A helical minibinder against a RepL domain protein

A phenylalanine on one of the target's helices offered a broad aromatic face to the binder, with a tryptophan on another helix and a lysine-rich loop completing the site. The target was a plasmid replication protein RepL domain-containing protein from Pseudomonadota. Every structure and binding effect described here was computed, not measured.

Target sequence: MAVLKNKLKQLENGNYVDNSGNEIKATEFLNVLIPKKLKWTRGDYIVGLQESFIQLSKLGLTGEQWNVLTYLIGKTDFENYIHITQKEISEHLGIKQQNVSKALKVLVDKEVIKKLKQGTSNYYLFNPEIIYKGNSKNYDNVIDLFRE

Starting binder sequence: SSEEIKKELKELMEKVAEIAKKADGKDLETKIELYKEIADLLDDFVDKLLEDPKNKEFIMDVVIMAGKLIGKVKEPELRIIVLNAIISIVFRH

A model of the two together, with the target as the first chain:
């Protein structure tokens, strides 16, 4: 399932436009995902779509798969990189590693995360159309990396 | 101290579970308001916890607890409330 098919373009006024030409106010977009105590420094901010977030909440995941997803959210680093092992997830959540593997495969298949390789190691990228943690200048690059 | 924080985490877990149980059997609007109370408890706990920055190591304990709650909830509206709280907590730290 392509959970996040809408591609948003940011306009010069700071608002967004979707694929159908509807203009979405920046305050509506950012208010969903801006924590009330978040400080904006050096262009860092959280970006996400309310619709993408609602679609995420409607996924048909098992309770264990939700546990894995929320752990991954907690481990998401700048530019959406997630550098953790299946063993680490298994140990911290108390979930059998084979079930962690199944959960990760489901999340990849649903395009919530993407599995990437660096040498012999695997890491993950969180879908930047759901949430984005990082510098706004890198947002399009992270989008492109996720879609490769 | 680490032991004091672990005790406070257990108390938070118990309060969250109490509110979640209180929501059982209620209409969706009532459940939403109760889950907003849960979200506020999580947020307030982390704010107090991080008055001492060395307590960052306990943020993931809060995330794990919230993830277990999300895993038990069937209503998407309730999941989004708790997910938003987790994202708010994690992304500001």
């Amino acid at each position: 399932m392509a959970v996040l098919k809408n591609k948003l373009k940011q306009l010069e006024n700071g608002n967004y436009v979707d694929n159908s030409g509807n203009e979405i106010k920046a305050t509506e977009f950012l208010n969903v995902l801006i924590p009330k105590k978040l400080k904006w420094t050096r262009g860092d901010y959280i970006v996400g779509l309310q619709e993408s977030f609602i679609q995420l909440s409607k996924l048909g995941l098992t309770g264990e798969q939700w546990n894995v997803l929320t752990y991954l959210i907690g481990k998401t680093d700048f530019e959406n990189y997630i550098h953790i092992t299946q063993k680490e997830i298994s140990e911290h959540l108390g979930i059998k590693q084979q079930n962690v593997s199944k959960a990760l495969k489901v999340l990849v298949d649903k395009e919530v995360i993407k599995k990437l390789k660096q040498g012999t190691s695997n890491y993950y990228l969180f879908n930047p159309e759901i949430i984005y943690k990082g510098n706004s200048k890198n947002y399009d690059n992270v989008i492109d990396l996720f879609r490769e | 101290s680490s032991e004091e924080i672990k005790k406070e985490l257990k108390e938070l877990m118990e309060k969250v579970a109490e509110i979640a149980k209180k929501a059982d059997g209620k209409d969706l609007e009532t459940k939403i308001e109760l889950y907003k109370e849960i979200a506020d408890l999580l947020d307030d706990f982390v704010d107090k916890l991080l008055e001492d920055p060395k307590n960052k190591e306990f943020i993931m304990d809060v995330v794990i607890m919230a993830g277990k709650l999300i895993g038990k909830v069937k209503e998407p509206e309730l999941r989004i409330i708790v997910l938003n709280a987790i994202i708010s907590i994690v992304f500001r730290h």

Each round placed several mutations on the parent sequence, meaning the best design up to then, and was judged against it. Mutated positions always belong to the binder.

Round 1. The variant M to K at position 60, I to V at 64, R to K at 79 and S to T at 88 gave a large loss in predicted affinity. No reliable complex emerged. In the parent sequence, M60 and I64 on helix 3 covered target Y71, and R79 on helix 4 hydrogen-bonded to the backbone of target S57. A charge at 60 may have suited the aromatic surface poorly.

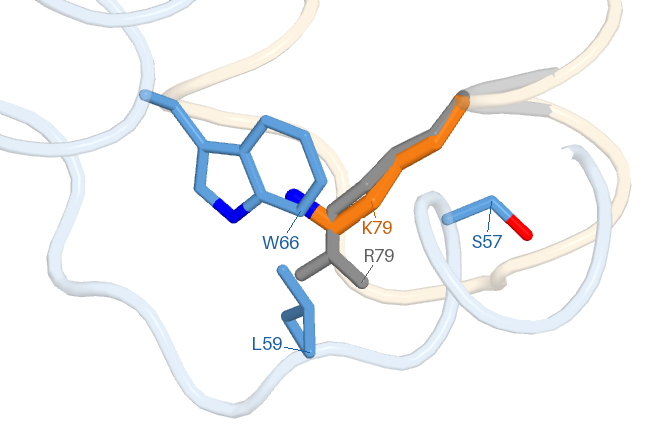
R to K at 79, overlaid on the parent pose near target S57 and W66, with the old side chain gray, the new one orange and target residues blue. These views use one predicted model apiece and draw its polar contacts as dashes; the text follows the consensus of the predictions, so the two can differ.

Round 2. For predicted binding, I to V at position 64, G to S at 67, N to L at 84 and R to K at 92 were very harmful. The binder shifted. Its L84 reached target I34 and W40 as well as F53, and its S67 hydrogen-bonded to target T70. However, the shorter V64 lost target L93, and hydrogen bonds to target N67 and S57 disappeared, perhaps outweighing those gains.

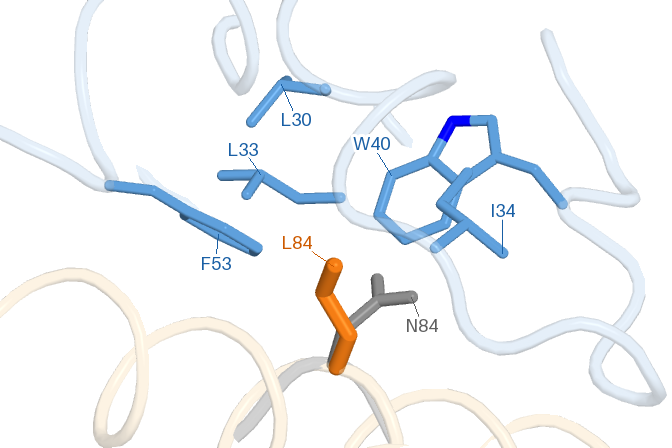
N to L at 84 near target I34, W40 and F53, with the old binder overlaid on the new pose.

Round 3. With I to L at position 64, K to Q at 68, I to T at 80 and I to V at 87, modelled affinity fell sharply. The binder could not be placed with confidence. Its I80 and I87 had both lain against target F53, so shrinking them together, and making one polar, may have weakened that hydrophobic patch.

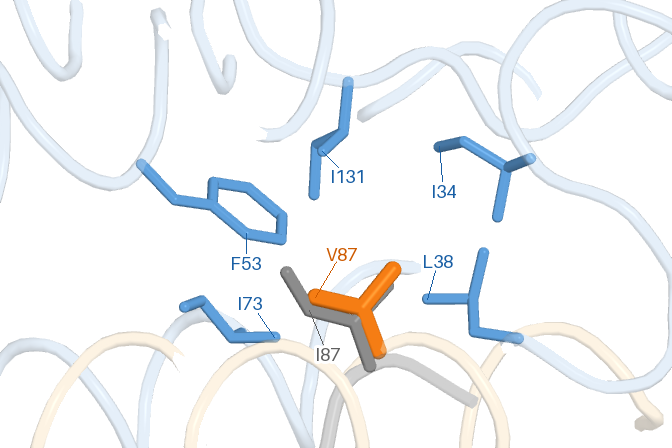
I to V at 87 near target F53, I73 and I131.

Round 4. The variant D to S at position 43, K to S at 68 and F to L at 91 showed a loss in predicted affinity. Binder S68 preserved the backbone hydrogen bond to target N67, and S43 made no lasting contact. L91 kept target K133 but lost the I46 and I131 contacts of the larger ring. The pose also moved, obscuring the cause.

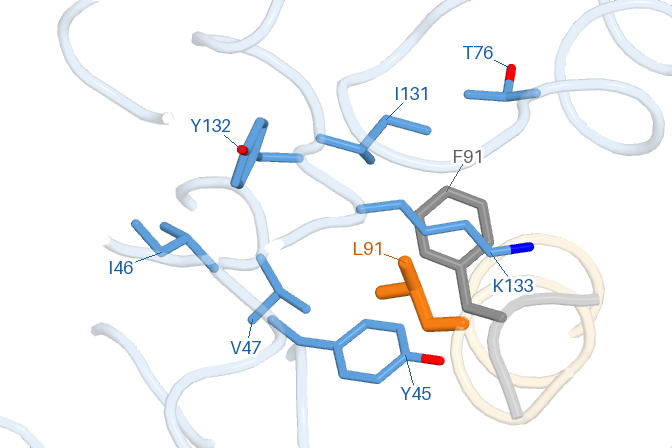
F to L at 91 near target I46, I131 and K133.

Round 5. Changing K to S at position 68, G to S at 71, L to H at 83 and I to A at 86 was predicted to harm binding severely. No dependable pose remained. Binder L83 had rested on target F53, and I86 on target T70. A polar ring and a lone methyl group were plausibly poor replacements on this face of helix 4.

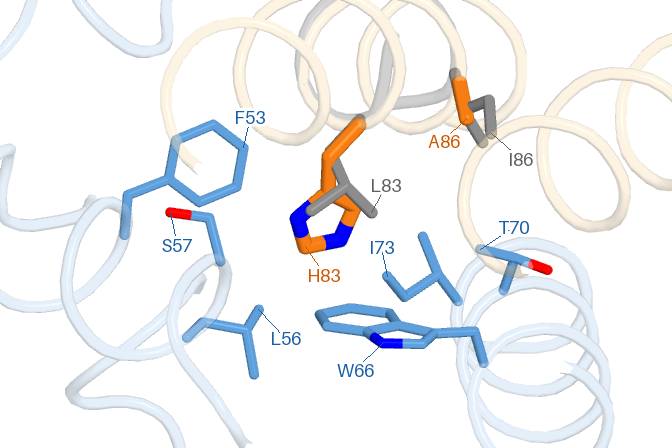
L to H at 83 and I to A at 86, overlaid on the parent pose near target F53, W66 and T70.

Round 6. With K to R at position 68, I to V at 70 and V to A at 90, computed affinity increased. The pose shifted, and binder V70 touched target T70 as well as W66. R68 lost the hydrogen bond to target N67, while A90 now only grazed target G74. Smaller side chains may have let the helices settle better, though the contacts did not establish this. The variant became the parent sequence.

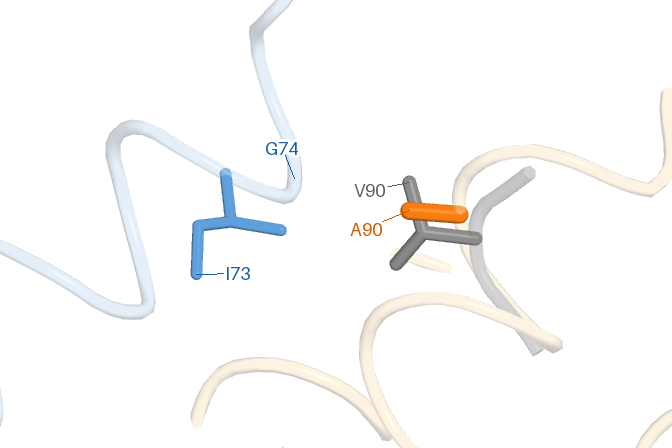
V to A at 90 beside target I73 and G74.

Round 7. The variant M to I at position 60, V to L at 70, E to D at 77 and R to E at 79 brought a steep loss in predicted affinity. It had no trustworthy pose. Binder V70 and R79 had both contacted target W66, so reshaping one and reversing the other's charge may have disturbed packing around the tryptophan.

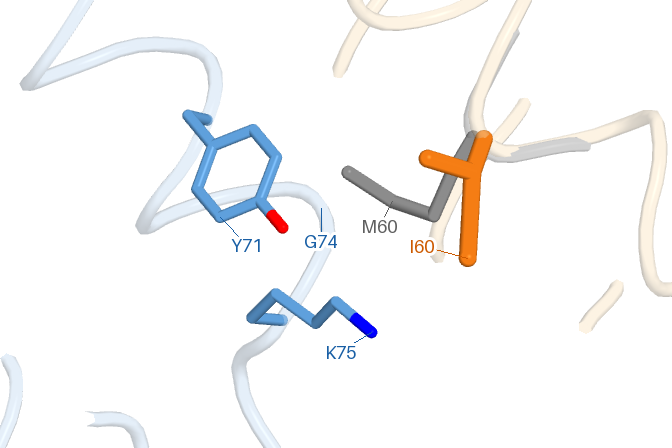
M to I at 60, overlaid on the parent pose near target Y71, G74 and K75.

Round 8. For predicted binding, D to L at position 43, N to I at 84 and F to L at 91 were roughly inconsequential. Binder L43, on helix 2, gained contact with target K37 and L38, and I84 packed against target I34, P35 and F53. L91 again lost target I131, and the shifted binder gave up contacts at target S57 and K58. Gains and losses may have cancelled, and the parent sequence stayed.

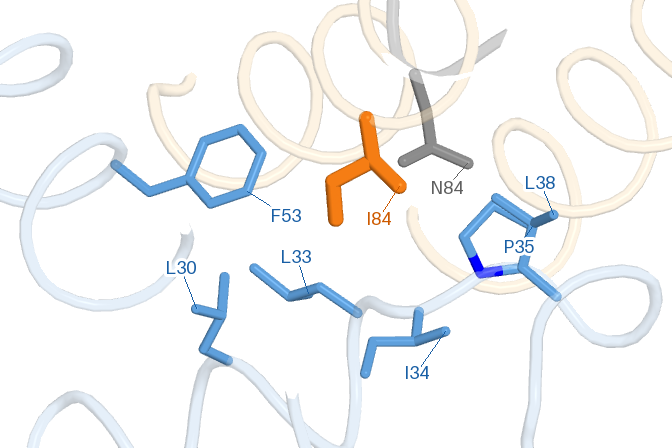
N to I at 84 near target I34, P35 and F53.

Round 9. With D to L at position 43, N to I at 84, I to V at 87 and H to N at 93, modelled affinity rose. Binder L43 lay against target P35, K37 and L38, whose nonpolar carbons suit leucine. I84 met target F53, and V87 added target I73. As in round 8, binder K36 and D40 gained hydrogen bonds to the backbone of the target loop. Keeping F91 might explain the better result, but so might the mutations at 87 and 93. This became the parent sequence.

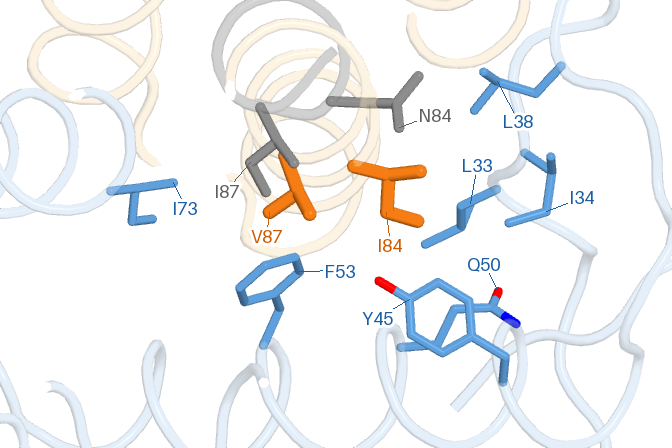
N to I at 84 and I to V at 87 near target I34, F53 and I73.

Round 10. The variant V to F at position 63, V to A at 70 and S to A at 88 produced a large loss in predicted affinity. Binder A70 lost target T70 and scarcely reached W66, while A88 kept target L38. F63 met target G74, but neighbouring contacts with target I73, K75 and I131 vanished. The bulky ring may have propped the surfaces apart while alanine left a gap.

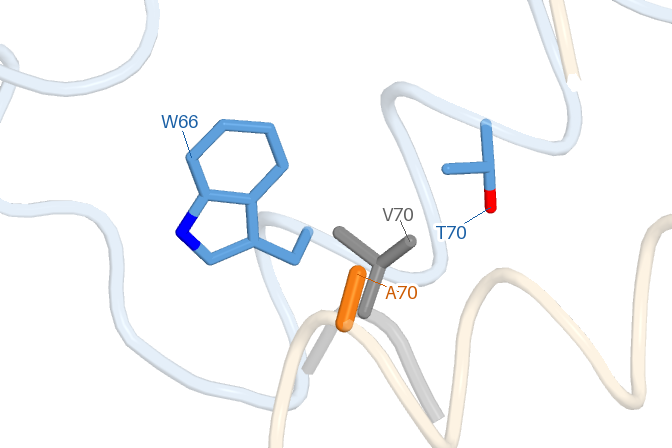
V to A at 70 beside target W66 and T70.

Round 11. Mutating A to I at position 39, D to V at 44, L to M at 83 and I to K at 86 was very harmful to computed binding. No convincing complex formed. Valine could not maintain the salt bridge from binder D44 to target K37, and lysine put a charge where I86 had packed against target T70. Either could have contributed.

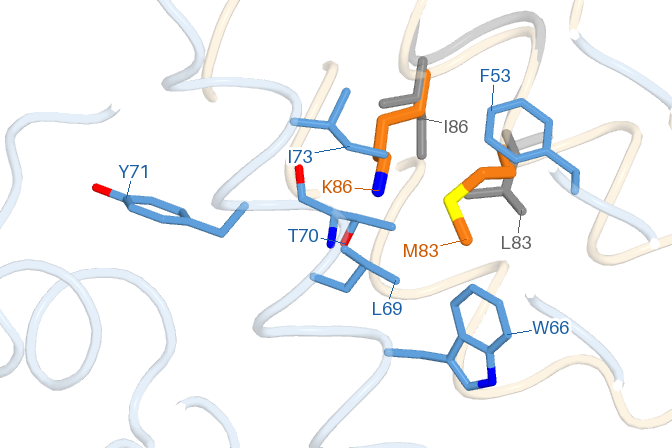
L to M at 83 and I to K at 86, overlaid on the parent pose near target F53, W66 and T70.

Round 12. With D to F at position 40, D to N at 44, P to Q at 76 and N to D at 93, predicted affinity about matched that of the parent sequence, which was kept. Binder F40 gave up hydrogen bonds to the target loop, and N44 replaced the salt bridge to target K37 with a hydrogen bond. New packing by Q76 on target I54 and S57, and by D93 on target F78, perhaps compensated.

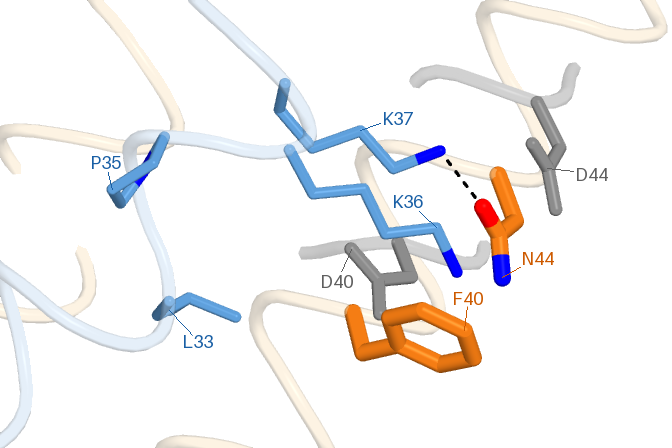
D to F at 40 and D to N at 44 near target K36 and K37.

Round 13. The variant M to I at position 65, I to A at 84 and S to N at 88 left predicted affinity near parity and was not carried forward. Position 65 had no stable target contact either way. Binder A84 still touched target F53 and added I34, while N88 reached target W40 alongside L38. A large side chain at 84 therefore seemed dispensable in this combination.

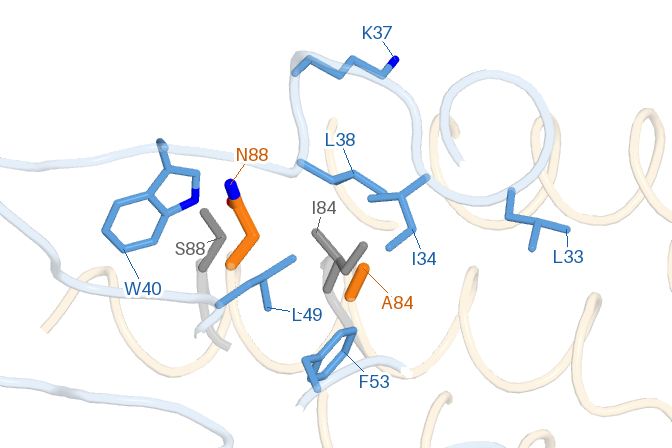
I to A at 84 and S to N at 88 near target L38, W40 and F53.

Round 14. For modelled binding, D to Q at position 40, M to V at 60 and R to Y at 79 were strongly harmful. The pose became uncertain. Since round 12 had tolerated losing binder D40, suspicion fell more on shortening M60 over target Y71, or on removing R79 from target S57 and W66.

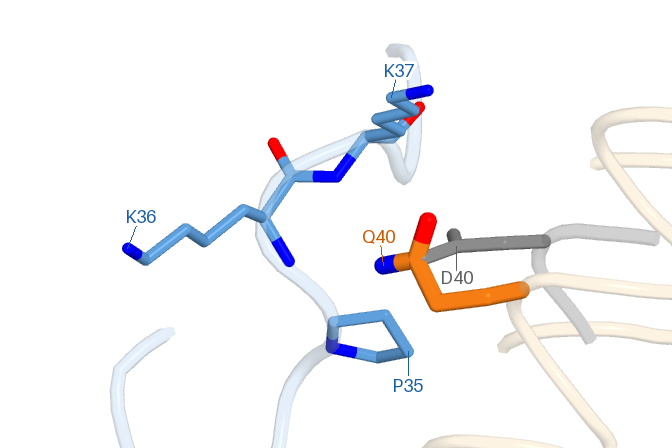
D to Q at 40 near target P35, K36 and K37.

Round 15. With K to R at position 36, A to L at 39, R to Y at 79 and I to T at 86, predicted affinity dropped steeply. No reliable placement was found. Binder K36 and A39 had met target V32 and P35, and I86 had covered target T70. Every variant replacing R79 had now lost its pose, although none tested that mutation alone.

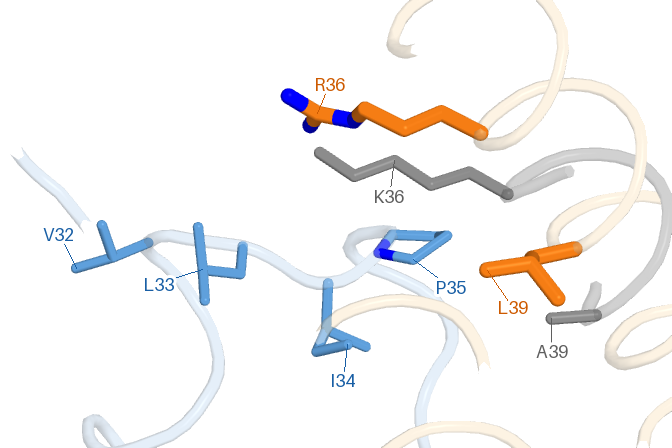
K to R at 36 and A to L at 39 near target V32 and P35.

Round 16. The variant E to L at position 33, A to L at 39, M to I at 60 and R to M at 68 showed a loss in computed affinity. Binder I60 retained target Y71, G74 and K75, L39 retained target P35, and L33 reached target L4. However, hydrogen bonds from binder K36 and D40 to the target loop were lost, possibly because the bulkier L39 displaced it.

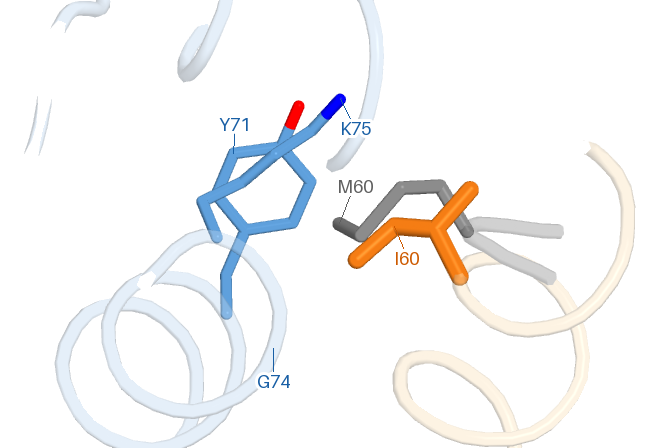
M to I at 60 beside target Y71, G74 and K75.

Round 17. Changing K to Y at position 36, D to G at 40, G to S at 67 and V to L at 87 was expected to damage binding badly. No credible pose resulted. Glycine can destabilize a helix, and leucine may have fitted poorly where binder V87 had sat among target F53, I73 and I131.

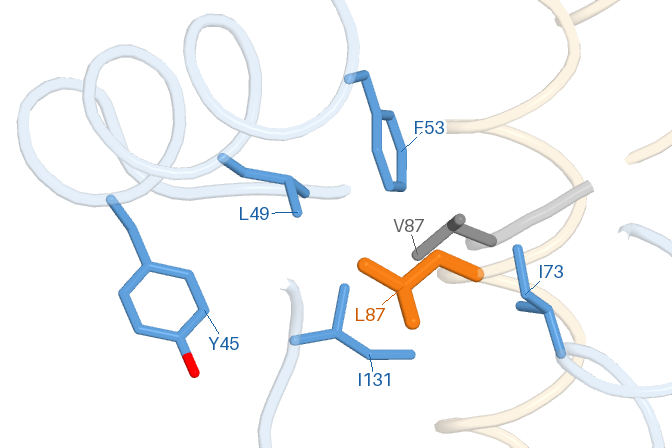
V to L at 87 near target F53, I73 and I131.

Round 18. With K to E at position 36, R to A at 68, I to Y at 81 and F to K at 91, predicted affinity decreased greatly. The complex could not be modelled with confidence. Binder I81 had touched target L33, and F91 had packed on target I131, Y132 and K133. Lysine at 91 replaced that ring with a positive charge near another lysine, a plausible penalty.

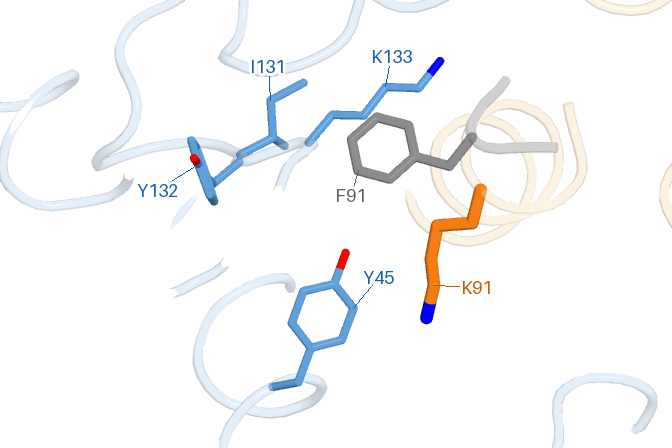
F to K at 91, overlaid on the parent pose near target I131, Y132 and K133.

The best design overall came from round 9 and included the mutations of round 6. Its predicted binding was far better than that of the starting binder, and its interface was modelled with confidence.

Final binder sequence: SSEEIKKELKELMEKVAEIAKKADGKDLETKIELYKEIADLLLDFVDKLLEDPKNKEFIMDVVIMAGRLVGKVKEPELRIIVLIAIVSIAFRN

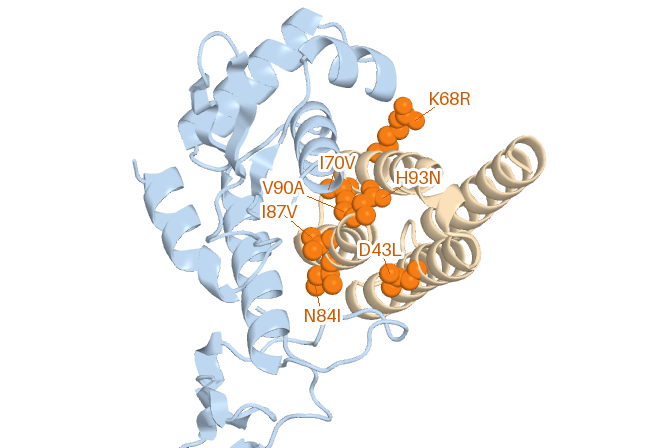
The final complex, with the target pale blue, the binder pale orange and side chains that differ from the start as orange spheres.

The predictions favored a hydrophobic face on binder helix 4, with I80, L83, I84 and V87 around target F53, I86 against target T70, a small A90 beside target G74, and an aromatic F91 at target I131 to K133. On helix 3, they favored nonpolar M60 and I64 over target Y71, and valine at 70 against target W66, which binder R79 also touched. Helix 2 met the target loop through a small A39, a nonpolar L43, and acidic D44 and D47 paired with target K37. Positions 40, 44, 84 and 88 showed some tolerance.

The predictions disfavored variants that put charged or polar groups at binder positions 60, 80, 83, 86 or 91, added bulk at 39 or 63, shrank 70 to alanine, or replaced R79. Because mutations always came in groups, these preferences remained inferences about combinations.